# Side-chain swaps in an antibody Fv against a helix-turn-helix regulator

The target is a helix-turn-helix transcriptional regulator from Alphaproteobacteria.

Target sequence: MLGTELPEWRSRNRFTQDTLRMALGVKSRQTIITWEKSTEPLPRLVELALMTLERFPEERKVTTLATVHRTPIPASF

Starting Fv, with each chain numbered sequentially: VH: EVTLKESGPALVKPTQTLTLTCTFSGFSLSTNYIWAGWIRQPPGKALEWLANIYSKDRKYYNPSLKNRLTISKDTSKNQVVLTMTNMDPVDTATYYCARGGAEGLDVWGQGTMVTVSS VL: DIQMTQSPSSLSASVGDRVTITCLASEDVYGLLAWYQQKPGKAPKLLIYAADYLQSGVPSRFSGSGSGTDYTLTISSLQPEDFATYYCQQDYRPPYTFGGGTKVEIK

Predicted starting complex, target first:
Amino acid sequence: MLGTELPEWRSRNRFTQDTLRMALGVKSRQTIITWEKSTEPLPRLVELALMTLERFPEERKVTTLATVHRTPIPASF
Amino acid sequence: EVTLKESGPALVKPTQTLTLTCTFSGFSLSTNYIWAGWIRQPPGKALEWLANIYSKDRKYYNPSLKNRLTISKDTSKNQVVLTMTNMDPVDTATYYCARGGAEGLDVWGQGTMVTVSS
Amino acid sequence: DIQMTQSPSSLSASVGDRVTITCLASEDVYGLLAWYQQKPGKAPKLLIYAADYLQSGVPSRFSGSGSGTDYTLTISSLQPEDFATYYCQQDYRPPYTFGGGTKVEIK
């Protein structure tokens, strides 16, 4: 996925730039803005995170450790 | 100000094909985060989603309409077009186009009433 | 297909009342749930998106809540302009189904 393709992907999946940065654990909306201007492929790690959000809709909301019991991302690759 | 306007025939005979056009004003369909949808509402009844078209030409259709629907866009005319084949009296409804974004359907046209009758 | 069951189908209320409308999805929609207001002869208007986010320009007396299959629209103090029909819609997967609507009438 090219960075310039991200706006369509996130709109179709009902992410604003701010809700997407929160779901990805990114501190700044500016990072999303920078990605969306890029004509280069998104970093592989980012692409995998977007596929995860699409495949596992429960991951859309950031939760505190004290309130959620869920399977972590596998540590072994 | 962003506005949408539906246009097409008010009366269609059974078995005919309906073509509806949605014209966007005050905003460009070439905007990469914007998509469009069609929704209908039979008189006195609930809203029914028909189809969406996204900026990269990805399309989704209501499967209950068994491939009767085609959605397309012409960004040079700032228009979205819905075609519905084999019209039946049960398809009598107000047809809306709407603009979508990350929030959902944030701008709607006024709707156009389509009656399917002999 | 995901079925959306709204309740009640109609209600009567007075200005100033707290009004609660519910929407039940036949399967988890993961908070991808919008609320629309429709007045007679008019197009619907987006009120709430993603279950609990207020659309720009919508009065703060409107709020949404819920998760999983159960969602609620609340009007904290009903105003004369709030007499309308309200629809929920799931945004999780196509077909993007609407609820049957809830008509809020003057008592």

All structures and binding effects described here are computed predictions, and none has been measured.

## VH arginine 58 to lysine, VL tyrosine 92 to threonine

In the starting design, VH Arg58 lies against the like-charged target Arg12, and VL Tyr92 contacts target Pro57. Swapping both is predicted to be beneficial, so this variant becomes the reference, the basis for further swaps and comparisons.

Lys58 stays beside Arg12, while Thr92 makes no lasting contact. VH Asn32 gains a hydrogen bond to the backbone of target Thr4, and VL Leu32 leaves target Arg14. Neither swap can be credited separately.

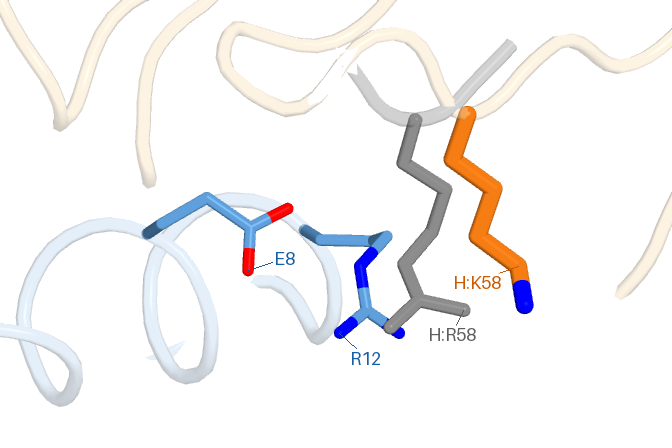
VH arginine 58 to lysine near target Glu8 and Arg12, with the old side chain gray, the new one orange and target residues blue. These views use one predicted model apiece and draw its polar contacts as dashes; the text follows the consensus of the predictions, so the two can differ.

## VH glycine 101 to phenylalanine, VH glycine 104 to leucine

Both glycines graze target Arg14, and Gly101 also brushes target Ser11. The variant is predicted to be strongly deleterious and yields no reliable binding pose. Either side chain may crowd or distort CDR-H3.

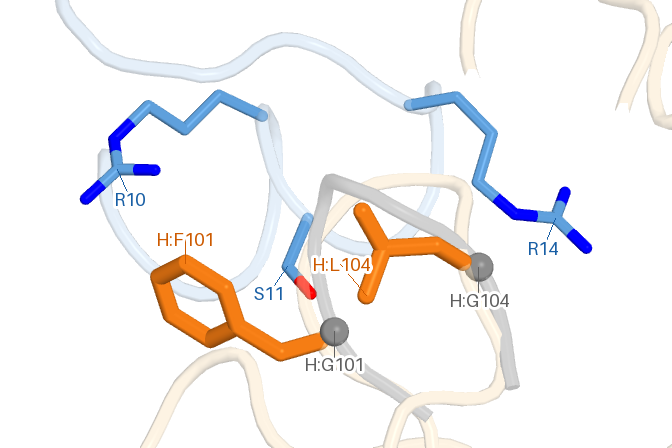
VH glycine 101 to phenylalanine and glycine 104 to leucine, overlaid on the reference pose near target Arg10, Ser11 and Arg14.

## VH tyrosine 54 to aspartate

Tyr54 rests against target Arg12. Aspartate here is predicted to be strongly deleterious, and the Fv cannot be placed with confidence. A complementary charge apparently cannot replace the ring's packing.

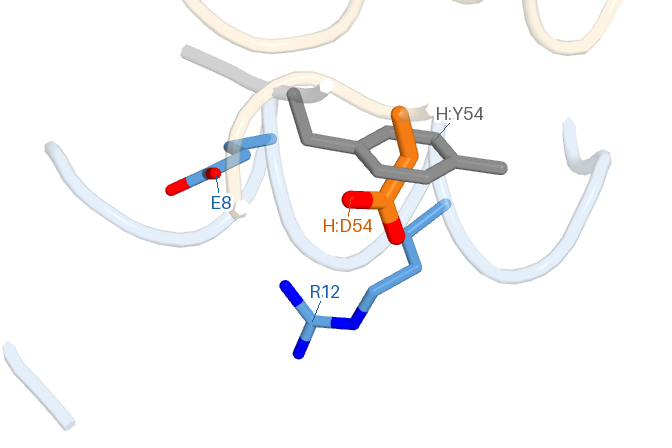
VH tyrosine 54 to aspartate, with target Glu8 and Arg12.

## VH glycine 101 to isoleucine, VL tyrosine 53 to leucine

VH Gly101 skims target Ser11 and Arg14, while VL Tyr53 leans on target Thr19. Together the swaps are predicted to be strongly deleterious, leaving the pose uncertain. Branched isoleucine may strain the loop, but losing the tyrosine could also contribute.

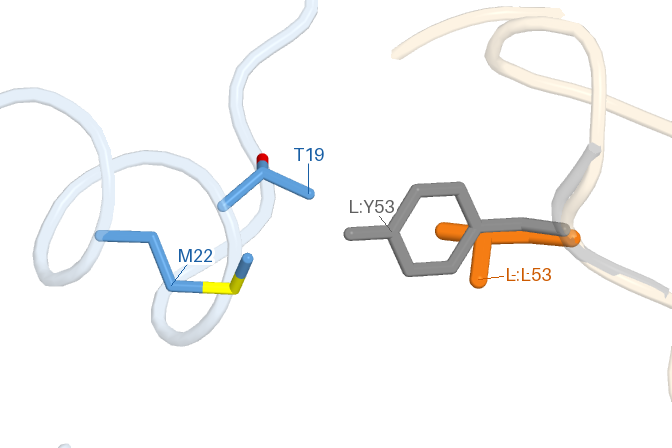
VL tyrosine 53 to leucine, overlaid on the reference pose near target Thr19 and Met22.

## VL tyrosine 53 to arginine

Here only the ring contacting target Thr19 is replaced. The swap is predicted to be neutral and is not kept. Arg53 preserves that contact and adds a salt bridge to target Asp18, perhaps offset by the cost of desolvating the charges.

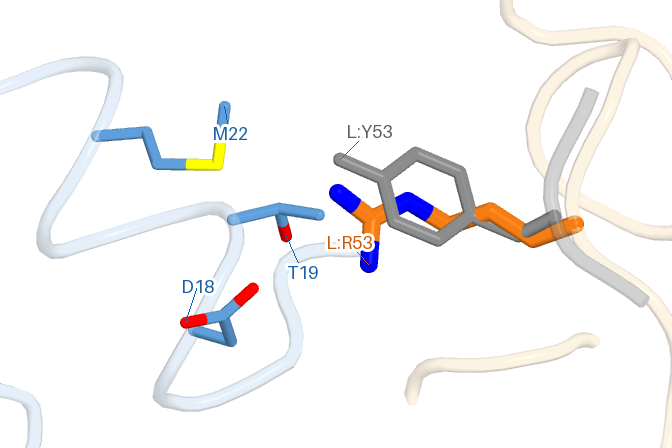
VL tyrosine 53 to arginine, with target Asp18, Thr19 and Met22.

## VH glycine 101 to lysine

Gly101 has only marginal contact with target Ser11 and Arg14. Lysine is predicted to be beneficial and enters the reference.

Its own contacts remain marginal, but neighboring VH Ala102 now packs against Arg14, suggesting an effect on loop shape. A flexible, unbranched side chain may fit more easily than phenylalanine or isoleucine, although neither is tested alone.

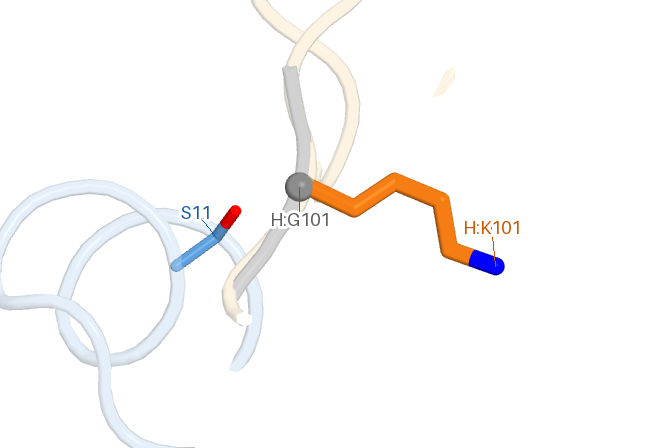
VH glycine 101 to lysine, beside target Ser11.

## VL tyrosine 53 to arginine, VL tyrosine 96 to glutamine

Tyr53 contacts target Thr19, and Tyr96 just reaches target Arg14. This pair is predicted to be beneficial, and both swaps are carried forward.

Arg53 again touches Thr19 and bridges to target Asp18, while Gln96 only grazes Arg14. Since arginine alone is neutral in the earlier reference, the gain may come from Gln96 or from a combined effect, possibly involving VH Lys101. The contacts do not settle this.

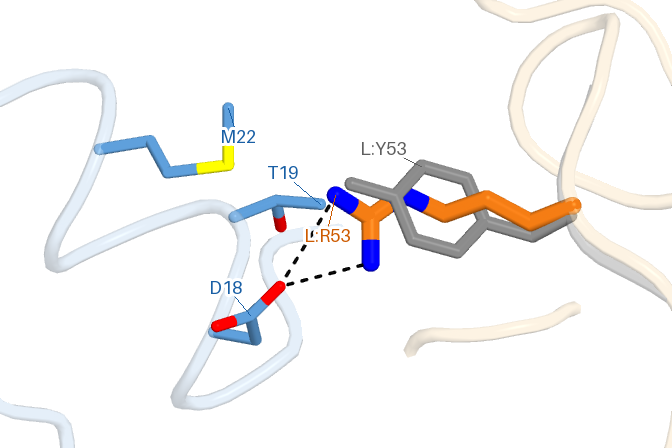
VL tyrosine 53 to arginine, facing target Asp18, Thr19 and Met22.

## VH tyrosine 54 to tryptophan, VH lysine 58 to arginine

Both residues lie against target Arg12, and in the current reference Tyr54 also hydrogen-bonds to target Arg14. The combination is predicted to be strongly deleterious.

Trp54 covers target Glu8, Ser11 and Arg12 but lacks the Arg14 bond, and Arg58 forms a salt bridge with Glu8. Meanwhile, VH Trp35 loses its hydrogen bond to Ser11, and VH Lys56 its salt bridge to target Glu5. The larger side chains may gain contacts by displacing more useful ones.

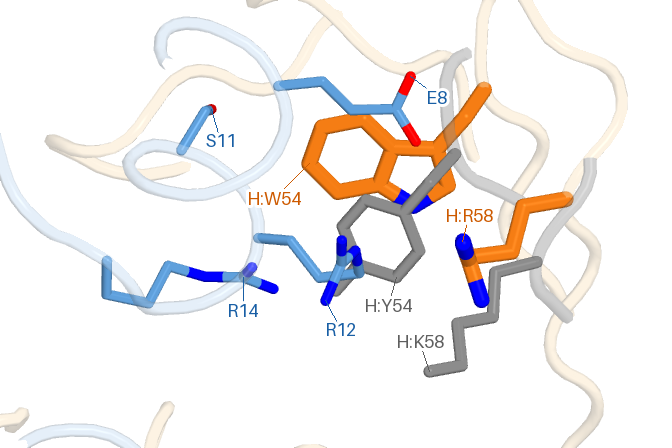
VH tyrosine 54 to tryptophan and lysine 58 to arginine, with target Glu8, Ser11, Arg12 and Arg14.

## VH alanine 102 to serine

Ala102 nestles against target Arg14, Phe15 and Thr16, with a backbone hydrogen bond to target Ser11. Adding a hydroxyl is predicted to be strongly deleterious, and no dependable pose emerges. The site probably favors a small nonpolar group over one needing a hydrogen-bond partner.

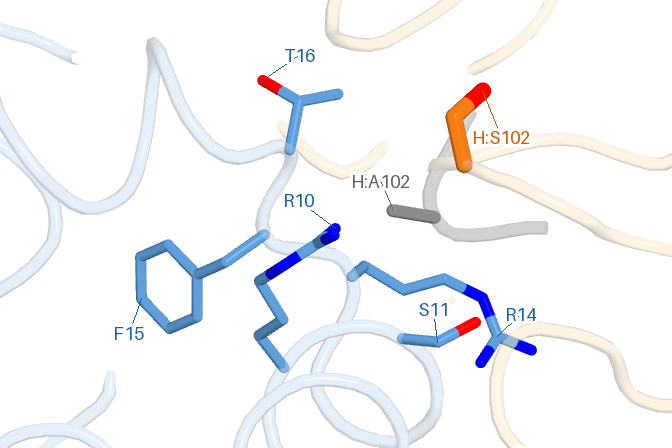
VH alanine 102 to serine, overlaid on the reference pose near target Arg10, Ser11, Arg14, Phe15 and Thr16.

## VH tryptophan 35 to aspartate, VH tyrosine 60 to glutamate

Trp35 hydrogen-bonds to target Ser11 and packs against target Arg14, while Tyr60 contacts target Arg12. The two acids are predicted to be strongly deleterious, with the complex left unresolved. Lost aromatic packing likely outweighs any attraction to the arginines.

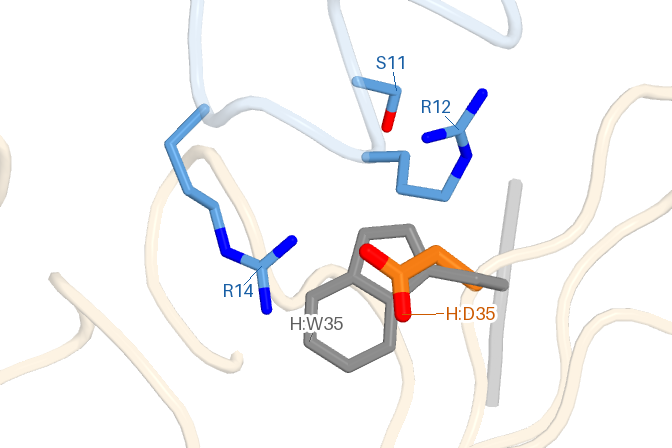
VH tryptophan 35 to aspartate, overlaid on the reference pose near target Ser11, Arg12 and Arg14.

## VL aspartate 91 to threonine

Asp91 sits against target Arg14 in a salt bridge. Threonine is predicted to be strongly deleterious and gives no trustworthy pose, plausibly because Arg14 loses its countercharge.

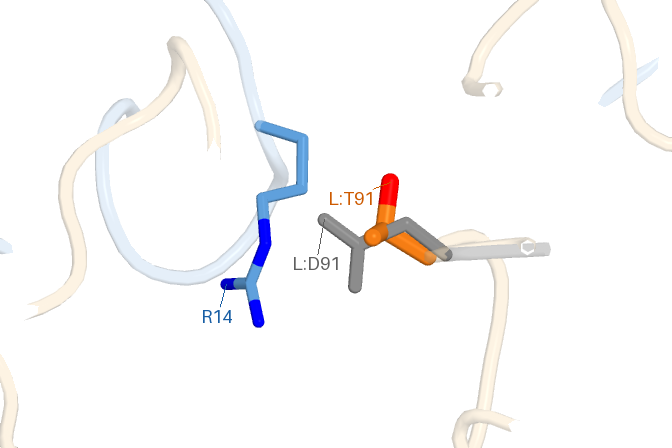
VL aspartate 91 to threonine, overlaid on the reference pose beside target Arg14.

## VH tyrosine 54 to glutamate

Tyr54 links target Arg12 and Arg14 through packing and a hydrogen bond. This swap is predicted to be deleterious.

Glu54 forms a salt bridge with Arg14 but leaves Arg12. VH Asn32 and Ser55 pick up target Glu8, while Asn32 loses target Thr4 and Pro7, and VH Trp35 loses its bond to target Ser11. Tyrosine may therefore help align the neighboring loops.

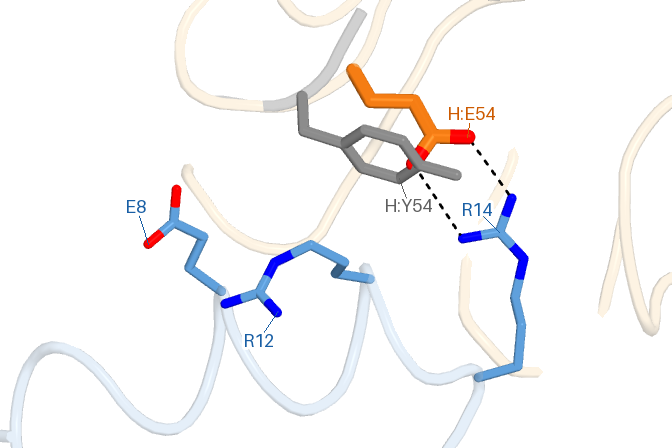
VH tyrosine 54 to glutamate, with target Glu8, Arg12 and Arg14.

## VL arginine 53 to lysine, VL aspartate 91 to glutamine

Arg53 and Asp91 form salt bridges with target Asp18 and Arg14, respectively. Replacing both is predicted to be strongly deleterious.

Both bridges vanish, with Lys53 merely brushing target Thr19 and Gln91 scarcely reaching Arg14. Given the result with threonine at position 91, losing the aspartate is the likelier cause.

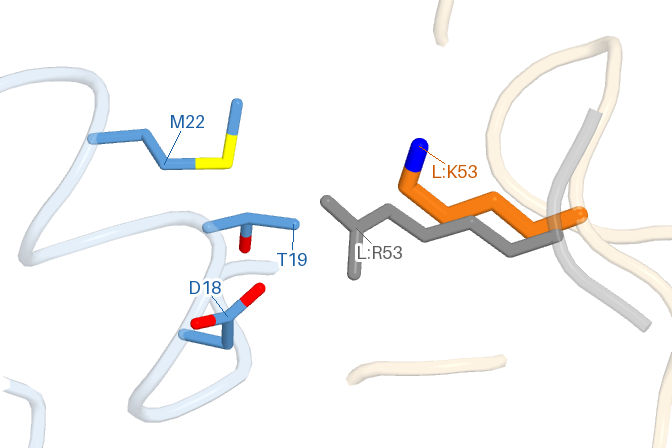
VL arginine 53 to lysine, with target Asp18, Thr19 and Met22.

## VH lysine 56 to arginine, VH tyrosine 60 to aspartate

Lys56 contacts target Glu5 and Glu8, forming a salt bridge with the former, and Tyr60 touches target Arg12. The variant is predicted to be neutral, so the reference stands.

Arg56 reproduces the lysine's contacts, Asp60 has no stable partner, and VL Leu32 regains target Arg14. The ring at position 60 seems dispensable, at least in this combination.

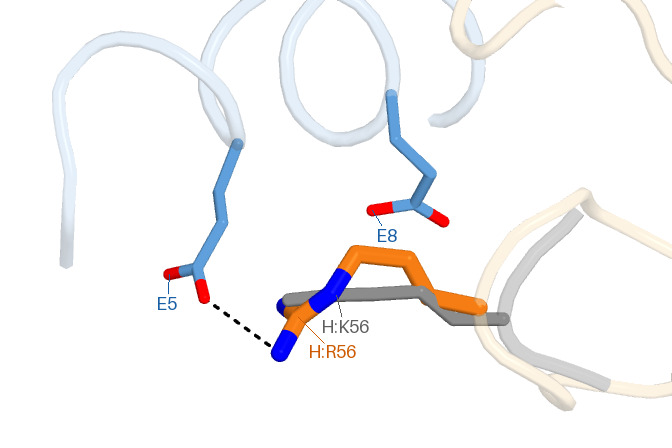
VH lysine 56 to arginine, with target Glu5 and Glu8.

## VH tryptophan 35 to valine

The indole of Trp35 engages target Ser11 and Arg14. Valine is predicted to be strongly deleterious, with no convincing pose. A small hydrophobic group presumably supplies neither the reach nor the hydrogen bond needed here.

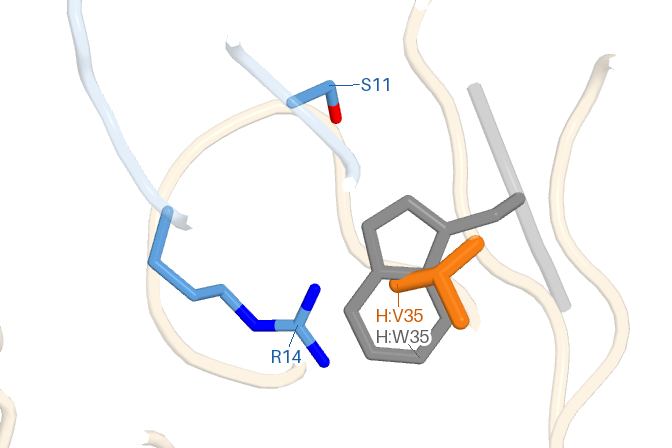
VH tryptophan 35 to valine, overlaid on the reference pose near target Ser11 and Arg14.

## The combined swaps

The best design carries VH arginine 58 to lysine and glycine 101 to lysine, with VL tyrosine 53 to arginine, tyrosine 92 to threonine and tyrosine 96 to glutamine. Relative to the start, the set is predicted to be strongly beneficial, although the interface is modelled with only moderate confidence.

Final Fv: VH: EVTLKESGPALVKPTQTLTLTCTFSGFSLSTNYIWAGWIRQPPGKALEWLANIYSKDKKYYNPSLKNRLTISKDTSKNQVVLTMTNMDPVDTATYYCARGKAEGLDVWGQGTMVTVSS VL: DIQMTQSPSSLSASVGDRVTITCLASEDVYGLLAWYQQKPGKAPKLLIYAADRLQSGVPSRFSGSGSGTDYTLTISSLQPEDFATYYCQQDTRPPQTFGGGTKVEIK

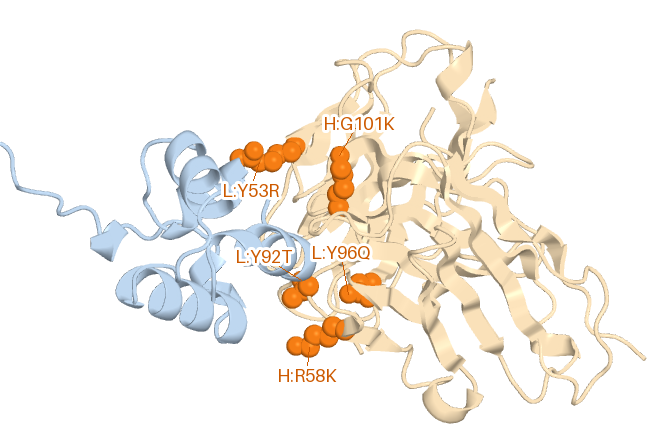
The final complex, with the target pale blue, the binder pale orange and side chains that differ from the start as orange spheres.

## What the predictions favor

The predictions favor a binder that surrounds target Ser11, Arg12 and Arg14. This calls for an acid at VL 91, a hydrogen-bonding tryptophan at VH 35, tyrosine at VH 54 and a small nonpolar alanine at VH 102.

Around this core, a basic residue at VH 56 pairs with target Glu5, and arginine at VL 53 pairs with target Asp18, though without predicted benefit alone. Lysine is favored at VH 101, whereas VH Lys58, VL Thr92 and VL Gln96 have support only from paired swaps.

The changes to avoid are neutralizing VL 91, adding a hydroxyl at VH 102 and trading the core aromatics for acids, even beside target arginines. On the weaker evidence of paired swaps, tryptophan at VH 54 and bulky hydrophobic residues at VH 101 and 104 are also disfavored.